# A minibinder against antibiotic biosynthesis monooxygenase

Our target is antibiotic biosynthesis monooxygenase: MIMRTWRGWTRREDADAYADYLMETGHPGYVSTPGNQGVTFTRRDDGDRTEFFLVTLWESWEAVRAFAGDEPGTAVFYPQDDRYLVDRETTVDHFEVFAH

Our starting binder: GLSKAQRAERERLLTLMEFVSESIENVKVVRDNNAARLKKLLNDAAGDQEKIDFYKLAVSFQSARVEKLIGKYERLEVELAAV

The predicted pose of the binder on its target:
């Protein structure tokens, strides 16, 4: 099982809009994706910013590549991400899940 | 002209439509990459049936996802026209 993680930051006043954006555009689609084993999106306020920490679980590297393509460690961004994100990870981290 | 609330709602809808349009193109790219990987597996004399079955499922899922996103885009067009 492979865990994928990504972090992004918004201004605090944009956090609710960004959370709604993520829920309208991505979250429900991940749950039904072949090989997906879970989706957990989290947030926390840190001063005038809100950190988003997005976690997805996948049964195998094959499932990861089928979902994310041949460059799974490179984050994919849309034009709308530039409107919300004041900072972001440009990579996606991958971890072997040894206990779940 | 349009009220401040109407301009805000139109901007919200246009923003979401732009995301949906970009998502369609990205899902198509991922689908096409998976279809190419499937083609290579089918041409391999030692073909792995479990991988073949998985990539068939992935391509089918991504094709259905493209259709759902197109439907969402069309619904957003109707909402925008009504603002």
């Amino acid at each position: 099982m492979i865990m994928r993680t990504w972090r992004g930051w918004t201004r605090r006043e944009d956090a609710d809009a960004y959370a709604d954006y993520l829920m309208e555009t991505g979250h429900p689609g991940y749950v039904s994706t072949p090989g997906n084993q879970g989706v957990t999106f989290t947030r926390r306020d840190d001063g005038d910013r809100t950190e988003f920490f997005l976690v997805t679980l996948w049964e195998s590297w094959e499932a990861v590549r089928a979902f994310a393509g041949d460059e799974p460690g490179t984050a994919v961004f849309y034009p709308q991400d530039d409107r919300y994100l004041v900072d972001r990870e440009t990579t996606v981290d991958h971890f072997e899940v040894f206990a779940h | 002209g349009l009220s401040k609330a109407q301009r805000a709602e139109r901007e919200r809808l246009l923003t979401l439509m732009e995301f949906v349009s970009e998502s369609i193109e990205n899902v198509k790219v991922v689908r096409d990459n998976n279809a190419a990987r499937l083609k290579k597996l089918l041409n391999d004399a030692a073909g792995d049936q479990e991988k073949i079955d998985f990539y068939k499922l992935a391509v089918s899922f991504q094709s259905a996802r493209v259709e759902k996103l197109i439907g969402k885009y069309e619904r957003l067009e109707v909402e925008l026209a009504a603002v």

The structures and the changes in binding that we discuss are all computed predictions, and none is a laboratory measurement.

## Around the binder's second helix

We begin with R12A+Y55E, which makes a poorer predicted binder than the start. Arg12, on the binder's first helix, has no steady partner. Tyr55, on its second, hydrogen-bonds to target Glu62 and rests against target Ala66. A glutamate here would give up the ring and put one negative charge beside another. That is a plausible cause, but the variant cannot be placed reliably on the target, and two residues change at once. We keep the starting design.

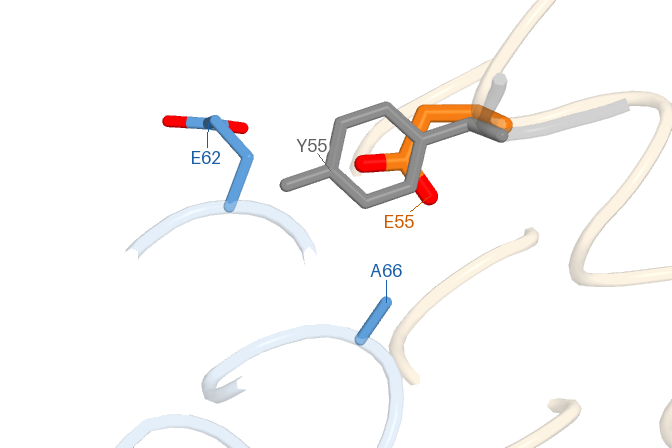
Y55E, laid onto the earlier design's pose near target Glu62 and Ala66, with the old side chain gray, the new one orange and target residues blue. Throughout, dashed lines are the polar contacts of just the one model drawn; some don't hold up in repeat predictions, and the text doesn't count them.

Next comes F61W+R65M, and the result is a far better predicted binder. On the second helix, Trp61 covers the same target residues as the phenylalanine it replaces: Ser32, Thr33 and Pro34. One turn along, binder Arg65 gives up a hydrogen bond to the backbone of target Thr25, and Met65 lies against target Pro28 and Ser32. A flexible, nonpolar chain may suit that proline ring better than a charged one does.

Notice that the whole binder also shifts. Its Phe19 gains contact with target Asp20 and Glu24, its Glu22 hydrogen-bonds to target Tyr21, and its Asn26 loses a hydrogen bond to target Tyr78. We cannot credit either mutation alone, and both enter the running best.

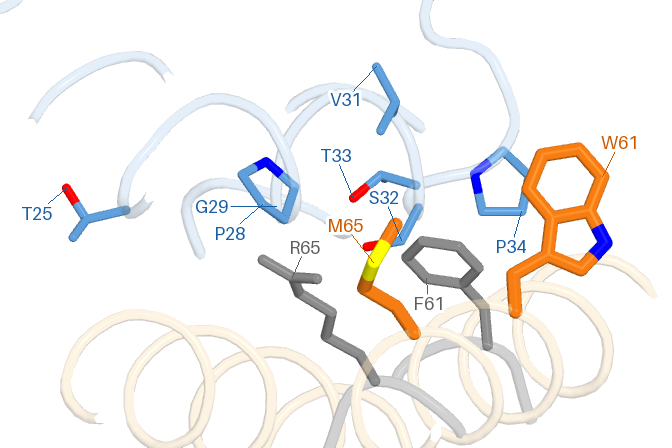
F61W+R65M, with target Thr25, Pro28, Ser32, Thr33 and Pro34.

Now take W61M. This is a better predicted binder than the running best. Met61 stays against target Ser32 and Pro34 but lacks the tryptophan's contact with Thr33, so the gain does not come from reaching more residues. Perhaps a slender, flexible chain fits this surface more easily than a rigid double ring. We carry forward methionines at both 61 and 65.

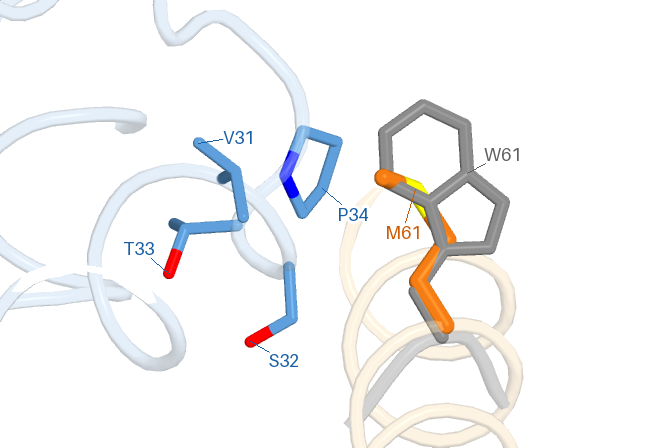
W61M beside target Val31, Ser32, Thr33 and Pro34.

## Along the binder's first helix

With N26I+L57R, predicted binding is about unchanged. Ile26 on the first helix leans on target Tyr78, as the asparagine does, and Arg57 on the second keeps the leucine's contact with target Pro34. The hydrocarbon stem of arginine may stand in for leucine. Binder Phe19 also picks up target Gln80, with no evident benefit, and neither mutation is kept.

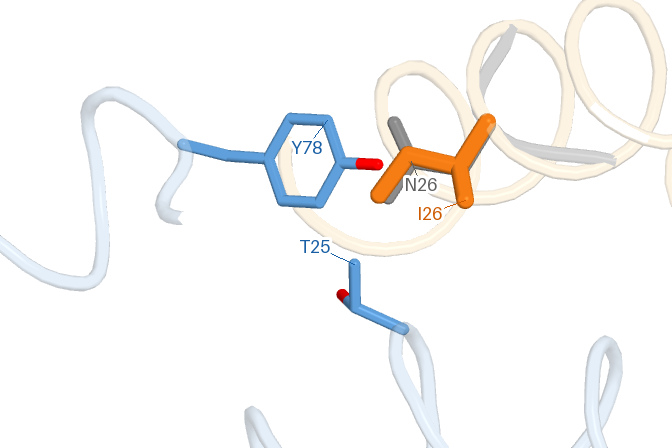
N26I near target Thr25 and Tyr78.

What about V27S? It gives a poorer predicted binder. Binder Val27 sits against target Pro28, whereas serine finds no lasting partner. The likely cost is the loss of a small hydrophobic contact, since a hydroxyl group is a poor substitute for methyl groups against a proline ring. Valine stays.

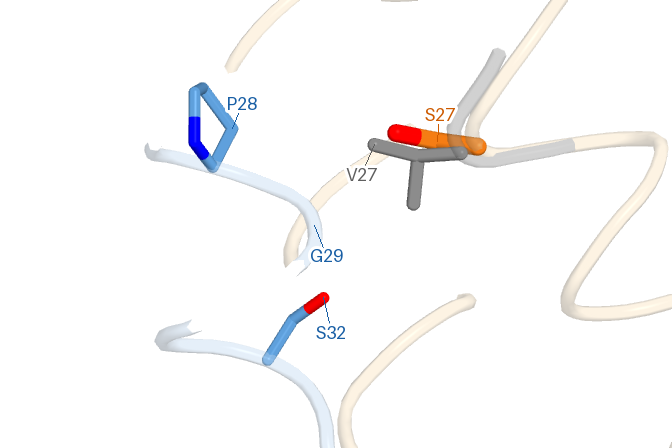
V27S, with target Pro28, Gly29 and Ser32.

The next trial, E22I, yields a comparable predicted binder. Binder Glu22 hydrogen-bonds to target Tyr21 and also touches Thr25 and Gln80. Isoleucine keeps those two contacts and loses the tyrosine. Meanwhile, binder Asn26 regains its hydrogen bond to target Tyr78, and binder Phe19 parts from target Tyr84. These gains and losses may offset each other, and the running best keeps Glu22.

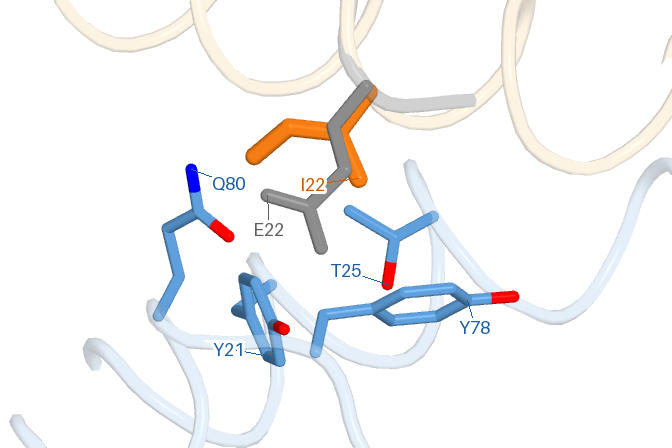
E22I among target Tyr21, Thr25, Tyr78 and Gln80.

N26H+Y55R is neither a better nor a poorer predicted binder. His26 retains the asparagine's contact with target Tyr78, reaches target Phe67 and hydrogen-bonds to the backbone of target Thr25. On the second helix, Arg55 forms a salt bridge with target Glu62, replacing the tyrosine's hydrogen bond to it and its packing against Glu62 and Ala66. So new contacts need not add up to a better design. We leave this pair behind.

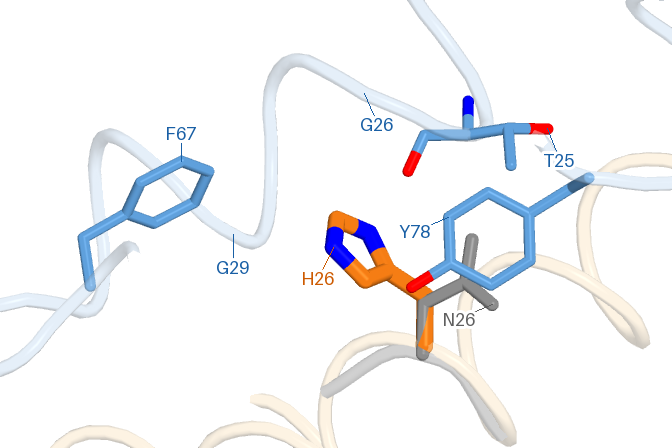
N26H, with target Thr25, Phe67 and Tyr78 among its neighbors.

Consider F19Y, which leaves predicted binding much as it is. Binder Phe19 nestles among target Asp20, Tyr21, Glu24 and Tyr84. Tyrosine keeps the first three contacts and makes a hydrogen bond to Tyr84, while a backbone hydrogen bond to target Thr25 gives way to packing. The ring that both residues share probably does most of the work. Phe19 remains.

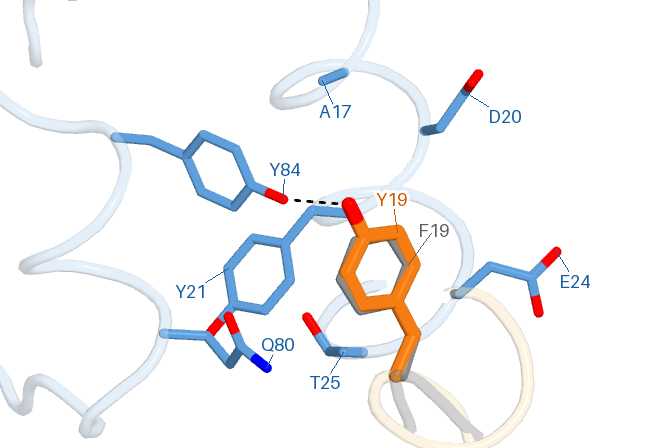
F19Y, with target Asp20, Tyr21, Glu24, Thr25 and Tyr84.

For E22I+M65E, we get a predicted binder on a par with the running best. Ile22 loses the hydrogen bond to target Tyr21 and lies against target Thr25, Tyr78 and Gln80. Binder Asn26 regains its bond to Tyr78, while binder Phe19 loses target Asp20 and Tyr84.

Glu65 touches target Pro28 and Ser32 just as methionine does. Because E22I alone changes little, position 65 seems to tolerate a negative charge, and a chain that lies along this surface may matter more than being nonpolar throughout. Neither mutation goes forward.

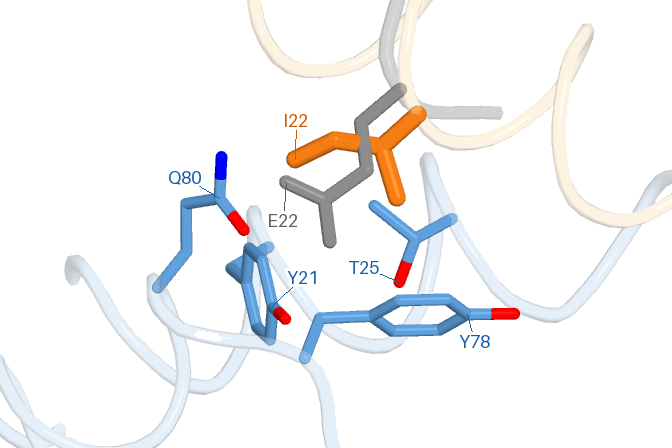
E22I in this pair, with target Tyr21, Thr25, Tyr78 and Gln80.

We come to S23G, and it produces a better predicted binder. Binder Ser23 hydrogen-bonds to the backbone of target Glu24 and presses on Thr25, while glycine only grazes the two. But look at the binder's neighboring residues: Val20 now meets target Glu24, Glu22 hydrogen-bonds to target Gln80, and Asn26 bonds to the backbone of target Thr25. Glycine usually costs a helix some stability, yet removing this side chain may let the helix settle more snugly on the target. Gly23 joins the running best.

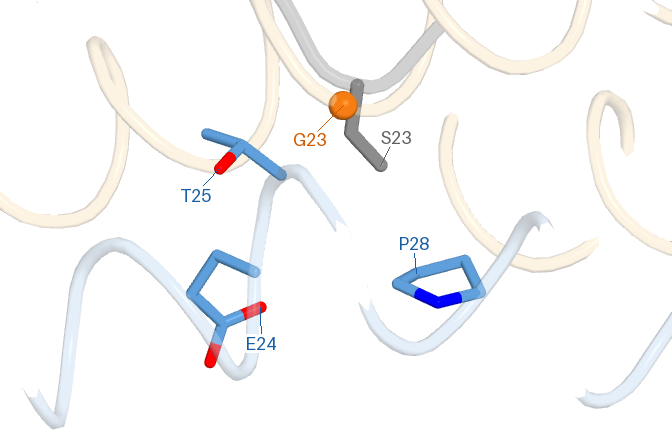
S23G opposite target Glu24, Thr25 and Pro28.

## Both helices and the loop between them

R37Q+F54G gives us a far poorer predicted binder. Arg37, on the first helix, forms a salt bridge with target Asp70 and a hydrogen bond to the backbone of target Arg65. The shorter, neutral glutamine holds neither. Phe54, on the second helix, spans target Pro34, Glu62, Ala63 and Ala66, while glycine scarcely reaches Pro34. Binder Lys51 also loses its salt bridge to Glu62, and binder Tyr55 loses its hold on the same residue. The whole patch appears to loosen, though we cannot divide the cost between the mutations. Both are dropped.

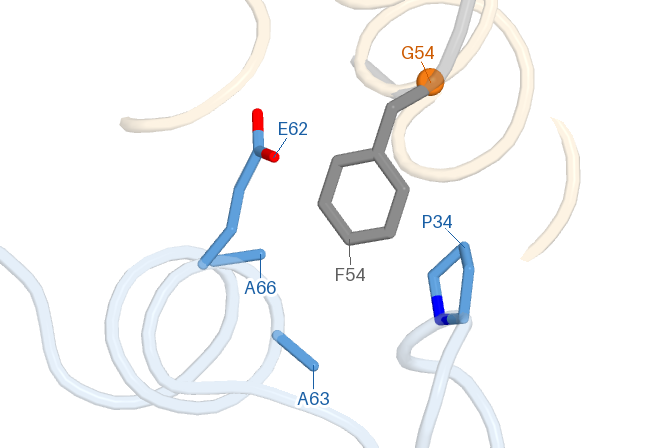
F54G, with target Pro34, Glu62, Ala63 and Ala66.

Our next pair is V20K+V27Y, a much poorer predicted binder than the running best. Locally, the contacts look attractive. Lys20 turns the valine's packing against target Glu24 into a salt bridge. Tyr27 trades the contact with target Pro28 for one with Gly29, and hydrogen-bonds to the target backbone at Thr25 and Gly29.

However, the binder moves. Its Leu16 loses target Glu24, and its Phe19 loses target Asp20 and Tyr84. One reading is that the larger side chains, either or both, lever the first helix out of place. We keep the two valines.

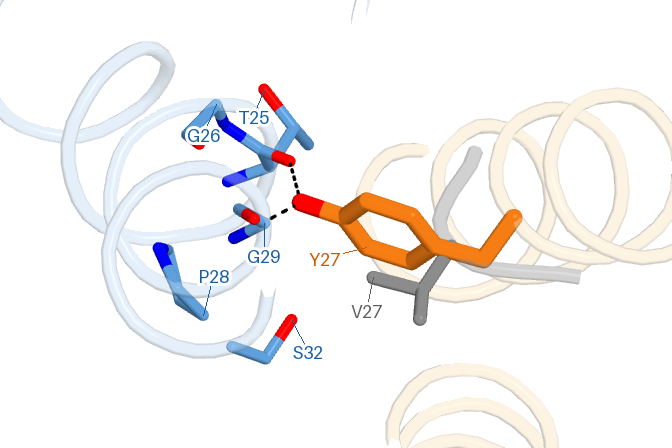
V27Y near target Thr25, Pro28, Gly29 and Ser32.

With E22F+N26I, the predicted binder is about as good as before. Phe22 still touches target Gln80 but cannot make the glutamate's hydrogen bonds to it and to Tyr21. Ile26 stays on target Tyr78 and replaces the asparagine's bond to the Thr25 backbone with packing. Nonpolar contact apparently serves about as well as polar contact at these positions, and the running best is unchanged.

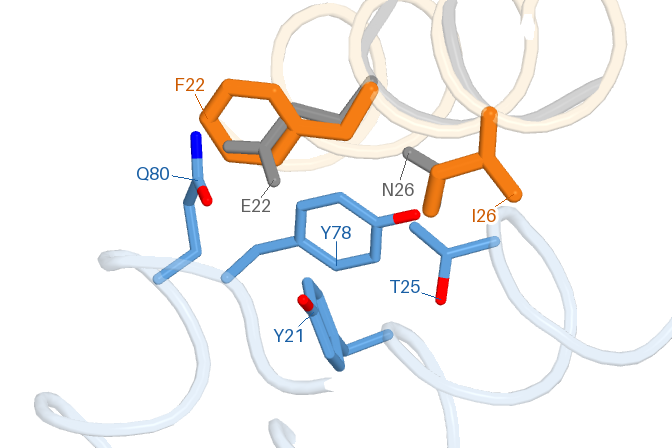
E22F+N26I, with target Tyr21, Thr25, Tyr78 and Gln80.

A45P makes no appreciable difference to predicted binding. This position lies in the loop joining the binder's helices, and neither alanine nor proline has a steady contact with the target. The loop presumably accommodates proline's restricted backbone. Ala45 is retained.

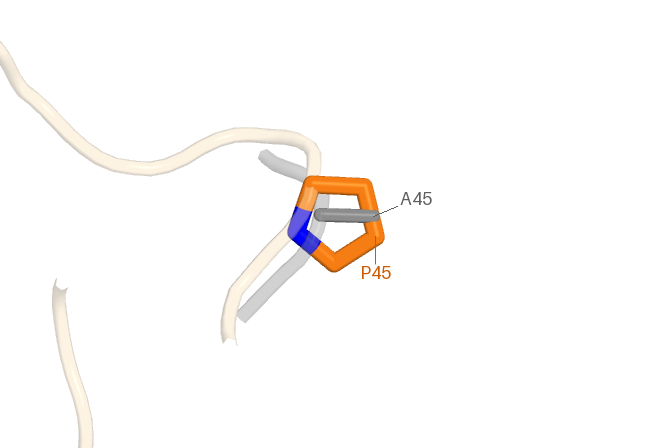
A45P, with no target residue close enough to be drawn.

Then we have G23P, which makes a far poorer predicted binder. Where glycine just brushes target Glu24 and Thr25, proline presses against Thr25 and Pro28. Binder Leu16 and Val20 both lose target Glu24, and binder Phe19 loses target Asp20. Proline adds bulk and lacks the amide hydrogen that a helix uses, so crowding, distortion or both may be responsible. Glycine stays.

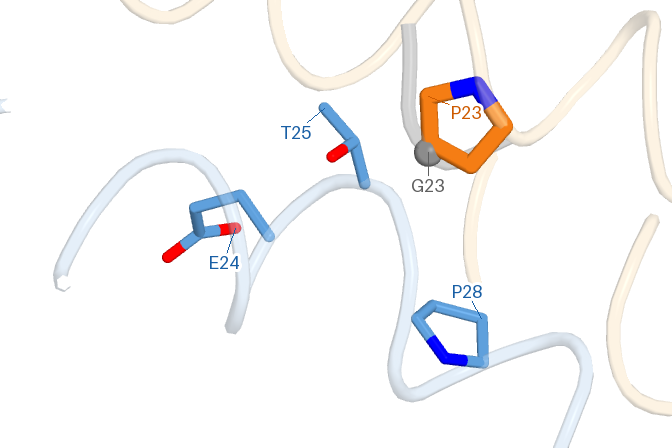
G23P beside target Glu24, Thr25 and Pro28.

And R37D? The result is a poorer predicted binder. Aspartate loses both of the arginine's links, to target Asp70 and to the backbone of target Arg65, and finds no stable replacement. It is probably too short, and Asp70 may repel it. This single mutation supports a role for binder Arg37 independent of Phe54, and the arginine is kept.

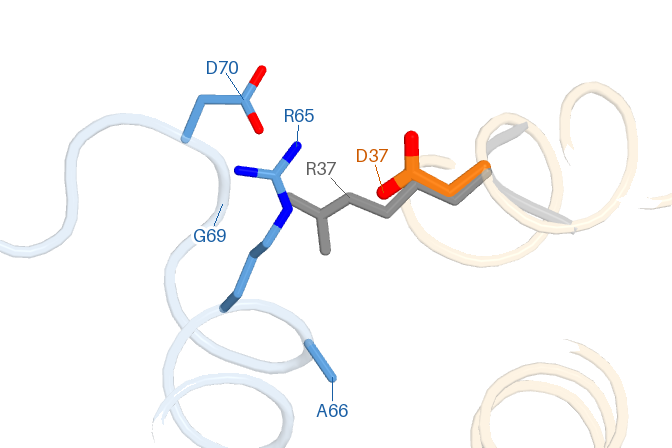
R37D, with target Arg65, Ala66, Gly69 and Asp70.

## The interface as a whole

The best design of the series differs from the start by S23G+F61M+R65M and is a far better predicted binder, with a confidently modelled interface.

Here is its sequence: GLSKAQRAERERLLTLMEFVSEGIENVKVVRDNNAARLKKLLNDAAGDQEKIDFYKLAVSMQSAMVEKLIGKYERLEVELAAV

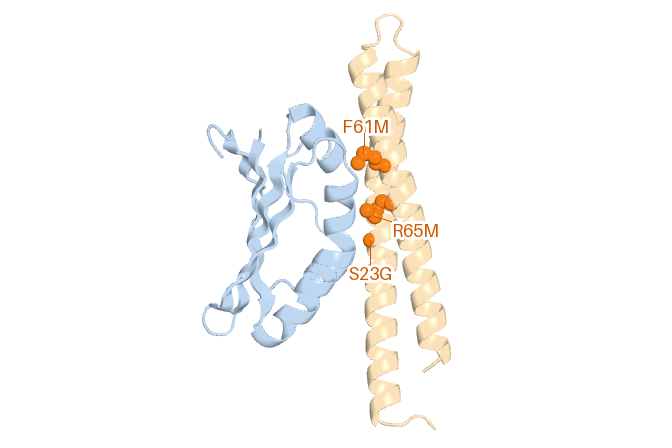
The whole final complex, with the target pale blue, the binder pale orange and the side chains that differ from the start as orange spheres.

So what does this target want? On the binder's first helix, the predictions favor a close fit against target Glu24, Thr25 and Pro28, with glycine at 23 flanked by valines at 20 and 27. Either phenylalanine or tyrosine serves at 19, and positions 22 and 26 accept both polar and nonpolar side chains. At 37, they favor the reach and positive charge of arginine toward target Asp70.

On the second helix, they favor methionine over tryptophan at 61, against target Ser32 and Pro34, and a flexible chain at 65 that lies on target Pro28, with methionine and glutamate faring similarly. They also favor keeping aromatic Phe54 and Tyr55 against target Glu62 and Ala66, although that evidence comes from paired mutations, and arginine at 55 is tolerated in one pair.

The changes to avoid, as far as these predictions go, are proline at 23, serine at 27, enlarging 20 and 27 together, stripping 37 and 54 of their contacts, and placing an acid opposite target Asp70 or, less certainly, Glu62.